The target is a TfoX N-terminal domain-containing protein from Pseudomonadota.

Target sequence: MGHSNEFAEFVIEMLQLFGSVIAKPMFGGYGLYADGVMFALIADDTLYFKADELSKNDFIALGLAPFCYSKNGSEYKMSYYCAPDDVFEDFELMNVWAQKAYDAALRVNKQKSALRDSVVKSGLHSQRKSTYYG

Starting nanobody, numbered sequentially along the chain: QVQLQESGGGLVQAGGSLRLSCAASGSEYAPEAMGWYRQAPGKEREFVAGIIIFGGTDYADSVKGRFTISRDNDTVYLQMNSLKPEDTAVYYCAASLNLGGYRESDFNYWGQGTQVTVSS

Modelled complex:
């Protein structure tokens, strides 16, 4: 894993305007994490960004496909979409798309955390907690 | 929207085994994480085991060495060996469309639960 991927190192370098990113090995690639939230993955030297119902049309409009893998003759589609090629030549554009992906991941987490945060709100203001510390 | 259907619960003697299954359907996307929680009467729901799409697993300390989570396509399994009366609970399947933690709040979708009863 650490011996195999100059591409992952390049992607992390291109993400420097976005912030600190941890690549964690996954079977066949890497998951990319910011603040403990997986917002992207790398498979076969291809970068994919997390999408949700609000953001996926930005990828689809550019003809970008979701990540799929095959196991036991079945295909599995994940909610990560291929990054536009031009992000690899432009730090600012990489930051825009990485932020889009991170925001999609946070929206999913925000929906999952809504009930728990209602208990926190009864004792504290919750706006500073939009970063999903609880 | 993901729908989860649990099966495999029942009554078993202490020391025995059960295998729970949970099939996910209805989503365009495969769940990135699946897991099992349980709730005994009068107690809060607690994490039992979790698995991510590429095979990473995690277990509650109370079940390590006795329970094994596995996944085949969109179905997750929980093999429960050396069952004890304190394992008696309703077991819930959970699924998430993104990788985060295994906290209850990290799962988008929940099954209706299957009863496991372990007799002395």
């Amino acid at each position: 894993m650490g011996h195999s991927n100059e591409f992952a190192e390049f992607v992390i370098e291109m993400l420097q305007l976005f912030g600190s990113v941890i690549a964690k090995p996954m079977f066949g690639g890497y998951g990319l994490y910011a603040d403990g939230v997986m917002f992207a993955l790398i498979a076969d030297d291809t970068l994919y960004f997390k999408a949700d119902e609000l953001s996926k049309n930005d990828f689809i409009a550019l003809g970008l496909a979701p990540f799929c893998y095959s196991k036991n003759g079945s295909e599995y589609k994940m909610s990560y979409y291929c990054a536009p090629d031009d992000v690899f030549e432009d730090f600012e554009l990489m930051n825009v798309w990485a932020q889009k992906a991170y925001d999609a991941a946070l929206r999913v987490n925000k929906q999952k955390s809504a009930l728990r945060d209602s208990v926190v709100k009864s004792g504290l203001h919750s706006q500073r907690k939009s970063t999903y510390y609880g | 929207q993901v729908q989860l259907q649990e099966s495999g619960g029942g009554l078993v003697q202490a020391g025995g085994s059960l295998r729970l299954s949970c099939a996910a359907s209805g989503s365009e996307y495969a769940p990135e994480a699946m897991g099992w929680y349980r709730q005994a009467p009068g107690k809060e729901r607690e994490f039992v085991a979790g698995i991510i799409i590429f095979g990473g697993t995690d277990y509650a300390d109370s079940v390590k060495g006795r329970f094994t989570i596995s996944r085949d396509n969109d179905t997750v399994y929980l093999q429960m060996n050396s069952l004890k009366p304190e394992d008696t609970a309703v077991y819930y399947c959970a699924a998430s469309l993104n990788l985060g933690g295994y906290r209850e709040s990290d799962f988008n979708y929940w099954g209706q639960g299957t009863q496991v009863t372990v007799s002395s």

All structures and outcomes here are computed predictions of the interface, not measurements.

## Trial 1: Ser96 in CDR3

What does Ser96Phe do to affinity for the target? It lowers predicted affinity. The binder's serine only grazes the target's Lys112, and with phenylalanine there, no reliable binding pose emerges. A large ring may be hard to accommodate at the base of this loop. The starting design remains the baseline.

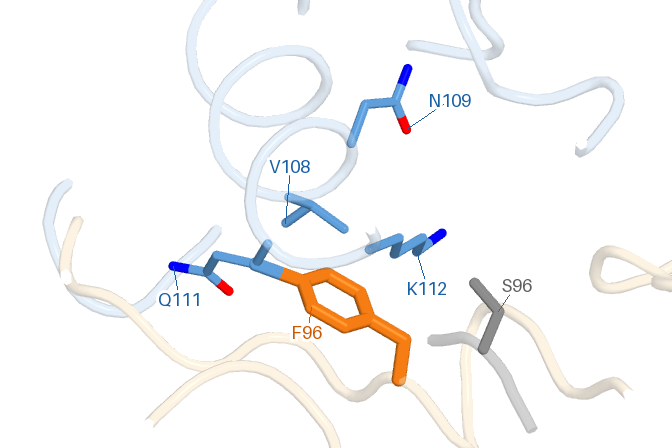
Ser96Phe near target Val108, Asn109, Gln111 and Lys112, with the old side chain gray, the new one orange and target residues blue. Each close-up shows one of several predicted models, with close polar atoms joined by dashes; the text follows the consensus of the predictions, so the two can differ.

## Trial 2: Leu97 in CDR3

Could Leu97Phe give the binder a tighter hold? Yes, the predicted hold is tighter. Both residues hydrogen-bond to the target's Lys50 through their backbone, so that contact does not explain the gain. The benefit may be indirect: the binder shifts, and its framework Asp72 gains a hydrogen bond to target Ser74. Phe97 joins the baseline.

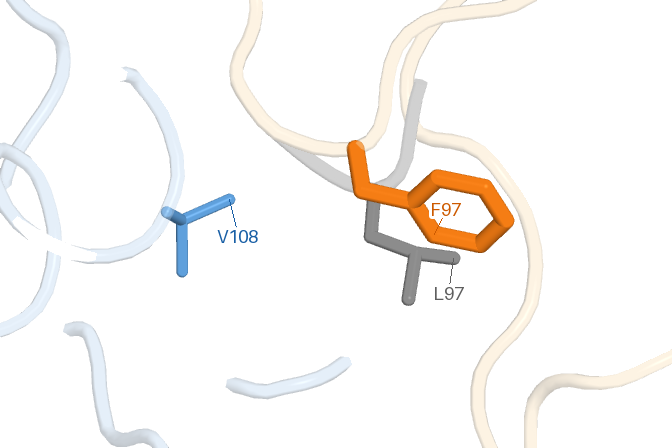
Leu97Phe beside target Val108.

## Trial 3: Arg103 in CDR3

Does the Arg103Asp variant outperform the baseline? No, it is predicted to bind less well. Arginine only brushes the target's Tyr132, and aspartate makes no lasting contact. The pose moves and binder Asp72 loses its bond to target Ser74, suggesting that the charge reversal acts through the binder's overall placement.

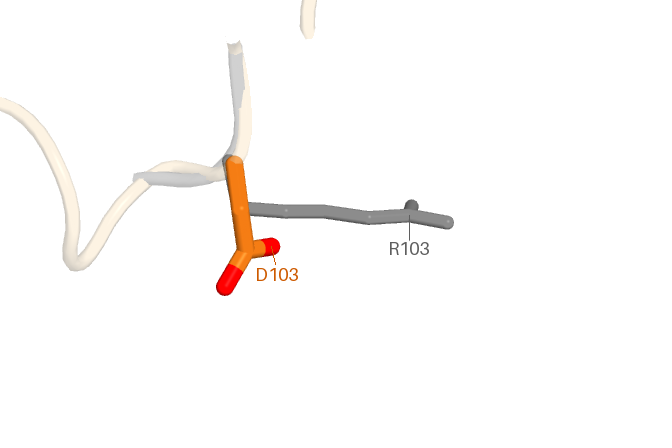
Arg103Asp, with the old binder laid onto the new pose and no target residue close enough to draw.

## Trial 4: Tyr29 in CDR1

Could Tyr29Gln cost the binder some of its grip? Yes, the predicted grip loosens sharply. The binder's tyrosine lies against target Lys77, Met78 and Ser79 and hydrogen-bonds to Tyr81. With glutamine, the model finds no convincing pose. Glutamine can form hydrogen bonds, but it probably cannot replace the broad, rigid surface of the ring.

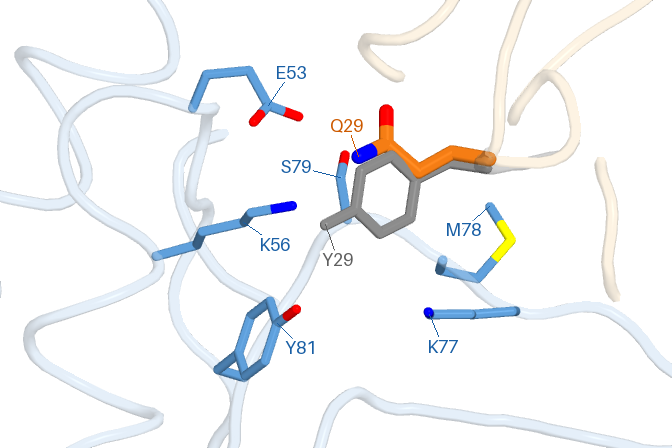
Tyr29Gln laid onto the earlier design's pose, near target Lys77, Met78, Ser79 and Tyr81.

## Trial 5: Phe54 in CDR2

How does Phe54Ile affect affinity? Predicted affinity falls. The binder's phenylalanine nestles among target Met26, Phe27, Phe67 and Tyr69. Isoleucine loses Phe67 while keeping the others, and in the shifted pose binder Ile53 picks up target Tyr76. A flat ring seems to suit this aromatic patch better than a shorter, branched side chain.

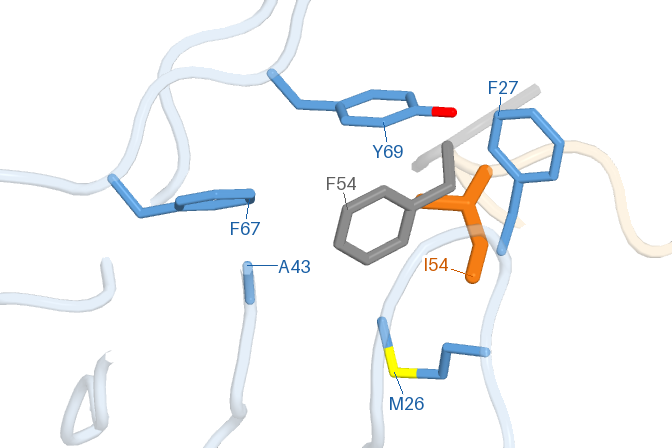
Phe54Ile among target Met26, Phe27, Ala43, Phe67 and Tyr69.

## Trial 6: Arg103 in CDR3

Could Arg103Lys tighten the hold on the target? No, the predicted hold stays similar. Lysine gives up the faint touch on target Tyr132, while hydrogen bonds appear from binder Asn98 to target Asn109 and from the backbone of binder Asp106 to target Lys112. Since lysine is tolerated and aspartate is not, charge may matter more here than direct contact. The baseline keeps arginine.

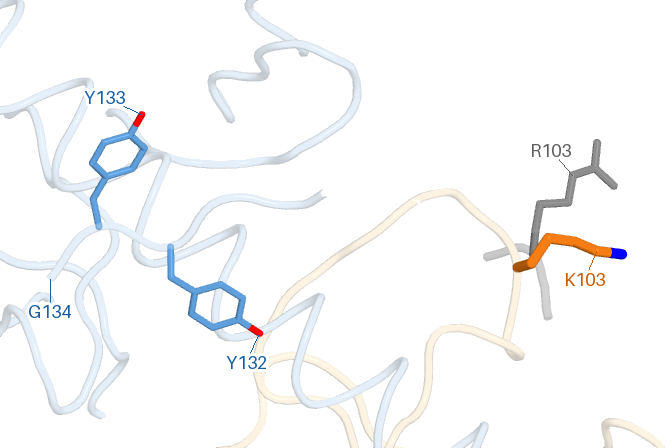
Arg103Lys near target Tyr132, Tyr133 and Gly134.

## Trial 7: Glu28 in CDR1

Is it correct to say that Glu28Arg binds better than the baseline? No, it is predicted to do far worse. The binder's glutamate forms salt bridges with target Lys56 and Lys77, despite sitting close to the negative Glu53. The arginine variant has no dependable pose, most likely because attraction to those lysines turns into repulsion.

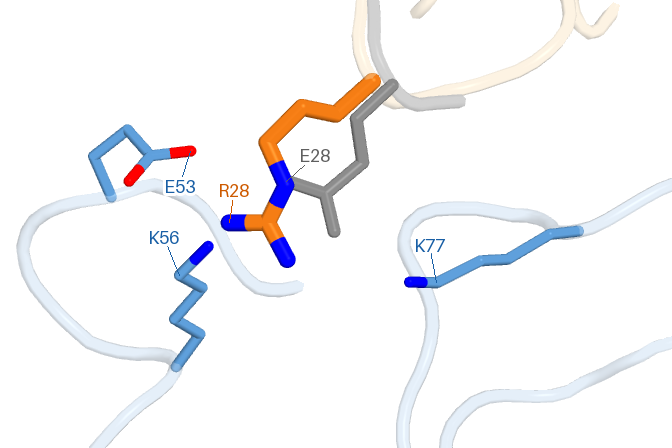
Glu28Arg laid onto the earlier design's pose, near target Glu53, Lys56 and Lys77.

## Trial 8: Tyr29 in CDR1

Might Tyr29Asp weaken the grip? Yes, the predicted loss is large. The tyrosine's packing along target Lys77 to Ser79 and its bond to Tyr81 give way to an uncertain pose. Although target lysines are close by, a short acid apparently cannot make up for the missing ring.

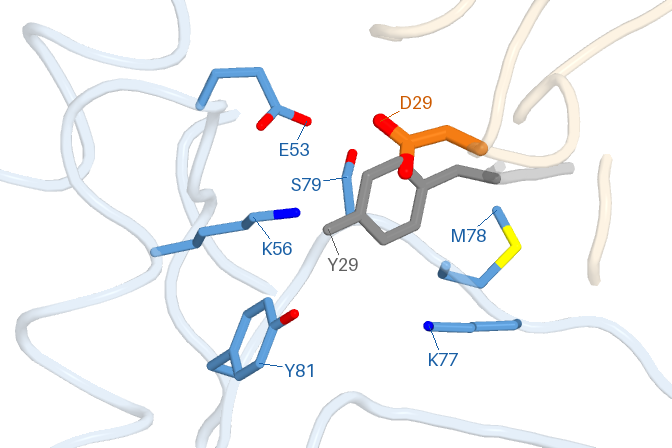
Tyr29Asp laid onto the earlier design's pose, near target Glu53, Lys56, Lys77 and Tyr81.

## Trial 9: Glu32 in CDR1

What happens to affinity with Glu32Tyr? Predicted affinity drops steeply. The binder's glutamate forms a salt bridge with target Lys50, rests against Met78 and Tyr80, and hydrogen-bonds to Tyr80. With tyrosine, the complex has no clear arrangement. The substitution removes charge and adds bulk, and either could be responsible.

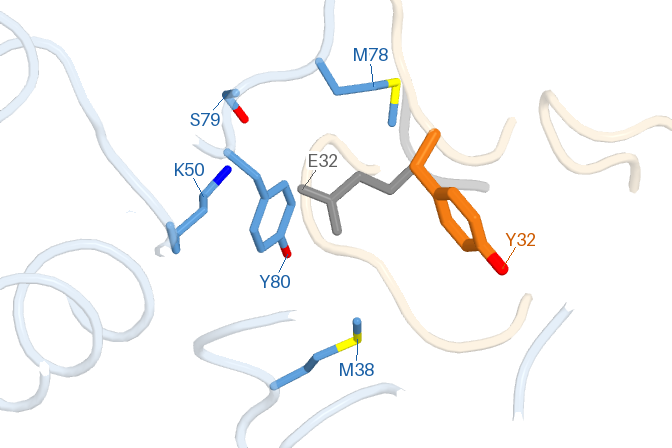
Glu32Tyr near target Lys50, Met78 and Tyr80.

## Trial 10: Tyr29 in CDR1

Could Tyr29Leu give a firmer hold? No, the predicted hold is much looser, again without a trustworthy pose. Leucine is hydrophobic, but it has neither the flat face that tyrosine lays against target Lys77 to Ser79 nor a hydroxyl to offer Tyr81. Hydrophobicity alone appears insufficient here.

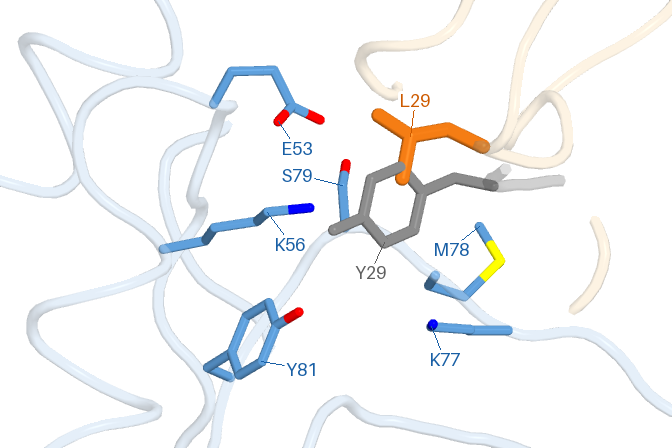
Tyr29Leu laid onto the earlier design's pose, near target Lys77, Met78, Ser79 and Tyr81.

## Trial 11: Glu32 in CDR1

Does the Glu32Asp variant outperform the baseline? Yes, it is predicted to bind far better. Aspartate keeps the salt bridge to target Lys50 and both the hydrogen bond and packing with Tyr80, giving up only Met78.

The pose shifts, and CDR3 gains hydrogen bonds: binder Asn98 to target Asn109, and binder Asn108 to the target backbone at Gln111 and Ser113. An acid shorter by one carbon may let the whole binder seat more comfortably. Asp32 joins Phe97 in the baseline.

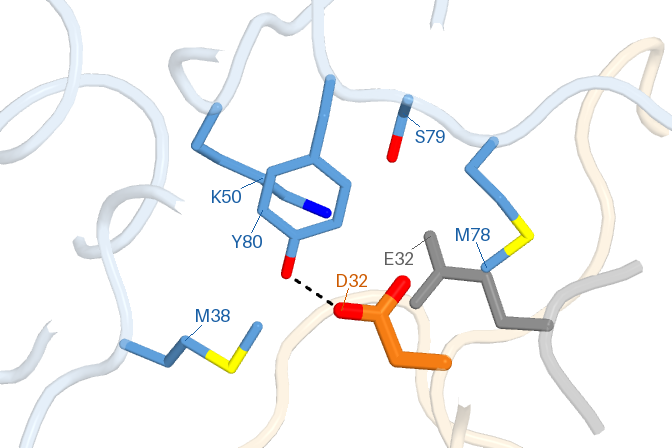
Glu32Asp near target Lys50, Met78 and Tyr80.

## Trial 12: Leu99 in CDR3

Could Leu99Phe cost the binder some grip? No, the predicted grip tightens. Leucine packs against target Met38, whereas phenylalanine only skims Met38 and Tyr33. Binder Asn98 gains a hydrogen bond to the Met38 backbone, but binder Asp32 loses its salt bridge to target Lys50, and binder Trp110 leaves target Leu115. These mixed changes do not clearly explain the improvement. Phe99 is carried forward.

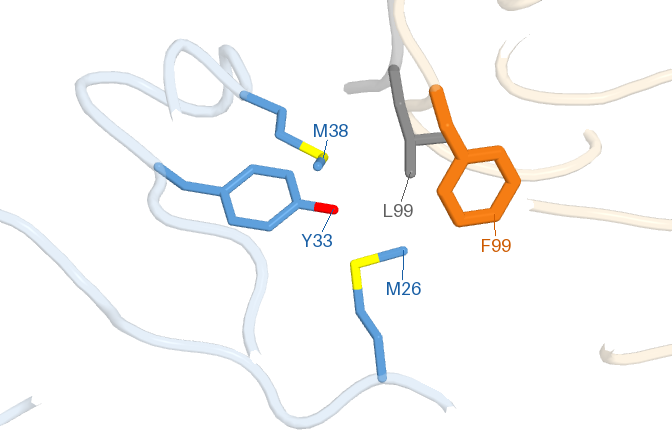
Leu99Phe near target Met26, Tyr33 and Met38.

## Trial 13: Tyr109 in CDR3

What does Tyr109Leu do to affinity? It leaves predicted affinity about the same. The binder's tyrosine just reaches target Gln111, and leucine has no persistent partner. The pose adjusts and binder Phe99 settles against target Met26, with no net benefit. This position seems peripheral, and the baseline keeps tyrosine.

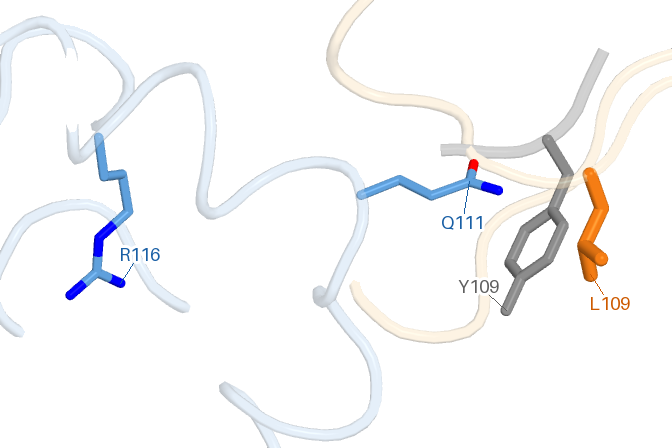
Tyr109Leu near target Gln111 and Arg116.

## Trial 14: Tyr29 in CDR1

Could Tyr29Thr strengthen the hold? No, the predicted hold is looser. Threonine still packs against target Lys77, Met78 and Ser79, but loses the packing and hydrogen bond with Tyr81, probably for lack of reach. Binder Glu28 also loses its salt bridge to target Lys77, while binder Ala30 meets target Met78 and binder Asp32 regains its bridge to target Lys50.

The loss is milder than with glutamine, aspartate or leucine, but the baseline has changed since then, so threonine itself may not be the reason.

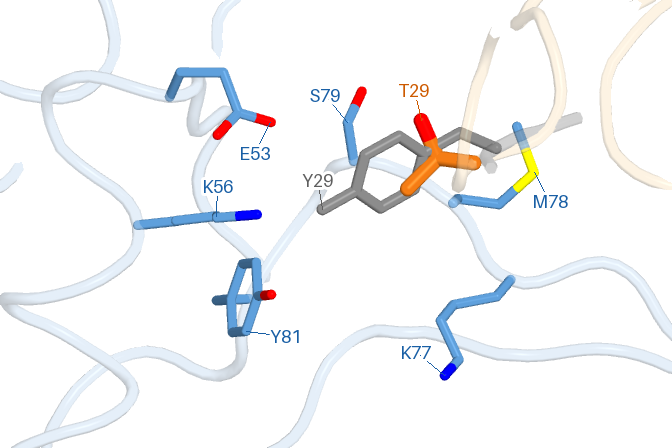
Tyr29Thr near target Lys77, Met78, Ser79 and Tyr81.

## Trial 15: Phe54 in CDR2

Is it fair to say that Phe54Trp beats the baseline? No, it is predicted to bind far less well. The binder's phenylalanine now contacts target Phe27, Gly28, Ala43, Phe67 and Tyr69, with a backbone hydrogen bond to Tyr69. Tryptophan trades Gly28 and Ala43 for Met26 and Leu41, and its backbone bonds to Phe27 instead.

As the pose shifts, binder Ile53 leaves target Met26 and Tyr69 for Tyr76. Binder Asn73 loses its backbone bond to target Ser74, though binder Asn108 meets target Lys112. The larger ring seems to fit only by displacing its neighbors.

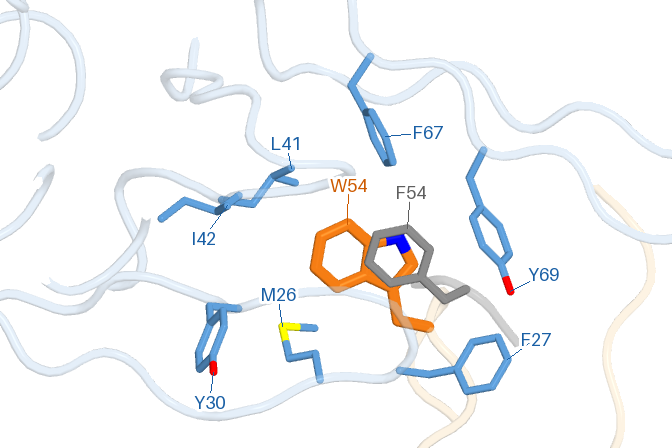
Phe54Trp among target Met26, Phe27, Leu41, Phe67 and Tyr69.

## Trial 16: Phe54 in CDR2

Could Phe54Ile loosen the grip of the current baseline? Yes, the predicted grip is far weaker. Isoleucine contacts target Met26, Leu41, Phe67 and Tyr69, but loses Phe27, Gly28, Ala43 and the backbone bond to Tyr69.

The binder moves: its Ile53, Arg71 and Asp72 part from target Met26, Tyr76 and Ser74, respectively, while its Asn73 and Asn98 find target Tyr76 and Ala105. Both isoleucine trials and the tryptophan trial disturb the pose, suggesting that phenylalanine's particular size and shape help position the binder.

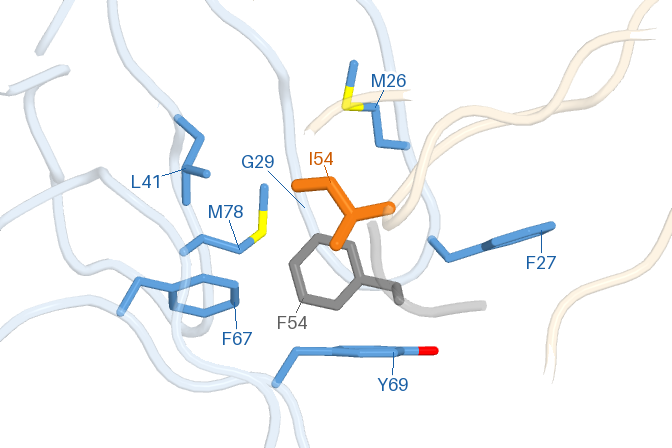
Phe54Ile among target Met26, Phe27, Leu41, Phe67 and Tyr69.

## The best design and what the target wants

The best design combines Glu32Asp, Leu97Phe and Leu99Phe. It has a confidently modelled interface and is predicted to bind far better than the starting nanobody.

Final sequence: QVQLQESGGGLVQAGGSLRLSCAASGSEYAPDAMGWYRQAPGKEREFVAGIIIFGGTDYADSVKGRFTISRDNDTVYLQMNSLKPEDTAVYYCAASFNFGGYRESDFNYWGQGTQVTVSS

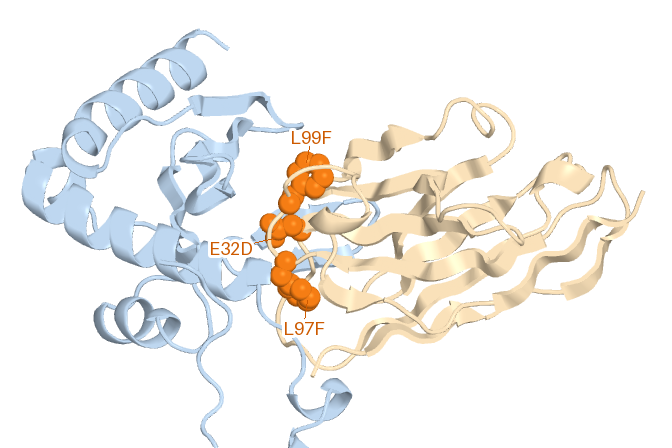
The final complex, with the target pale blue, the binder pale orange and side chains that differ from the start as orange spheres.

The predictions favor an interface anchored by CDR1 and CDR2. Binder position 28 calls for an acid facing target Lys56 and Lys77. Position 29 favors tyrosine, which lies along target Lys77 to Ser79 and reaches Tyr81. Position 32 does best with a short acid that hydrogen-bonds to target Tyr80, and position 54 with phenylalanine against the target's aromatic patch of Phe27, Phe67 and Tyr69.

In CDR3, the predictions prefer phenylalanine to leucine at 97 and 99, possibly for indirect reasons, on either side of the hydrogen-bonding Asn98. Position 103 accepts arginine or lysine, and 109 accepts tyrosine or leucine.

They argue against reversing the charge at 28 or 103, placing a bulky ring at 32 or 96, shrinking Tyr29, and replacing Phe54 with either a branched side chain or a larger ring.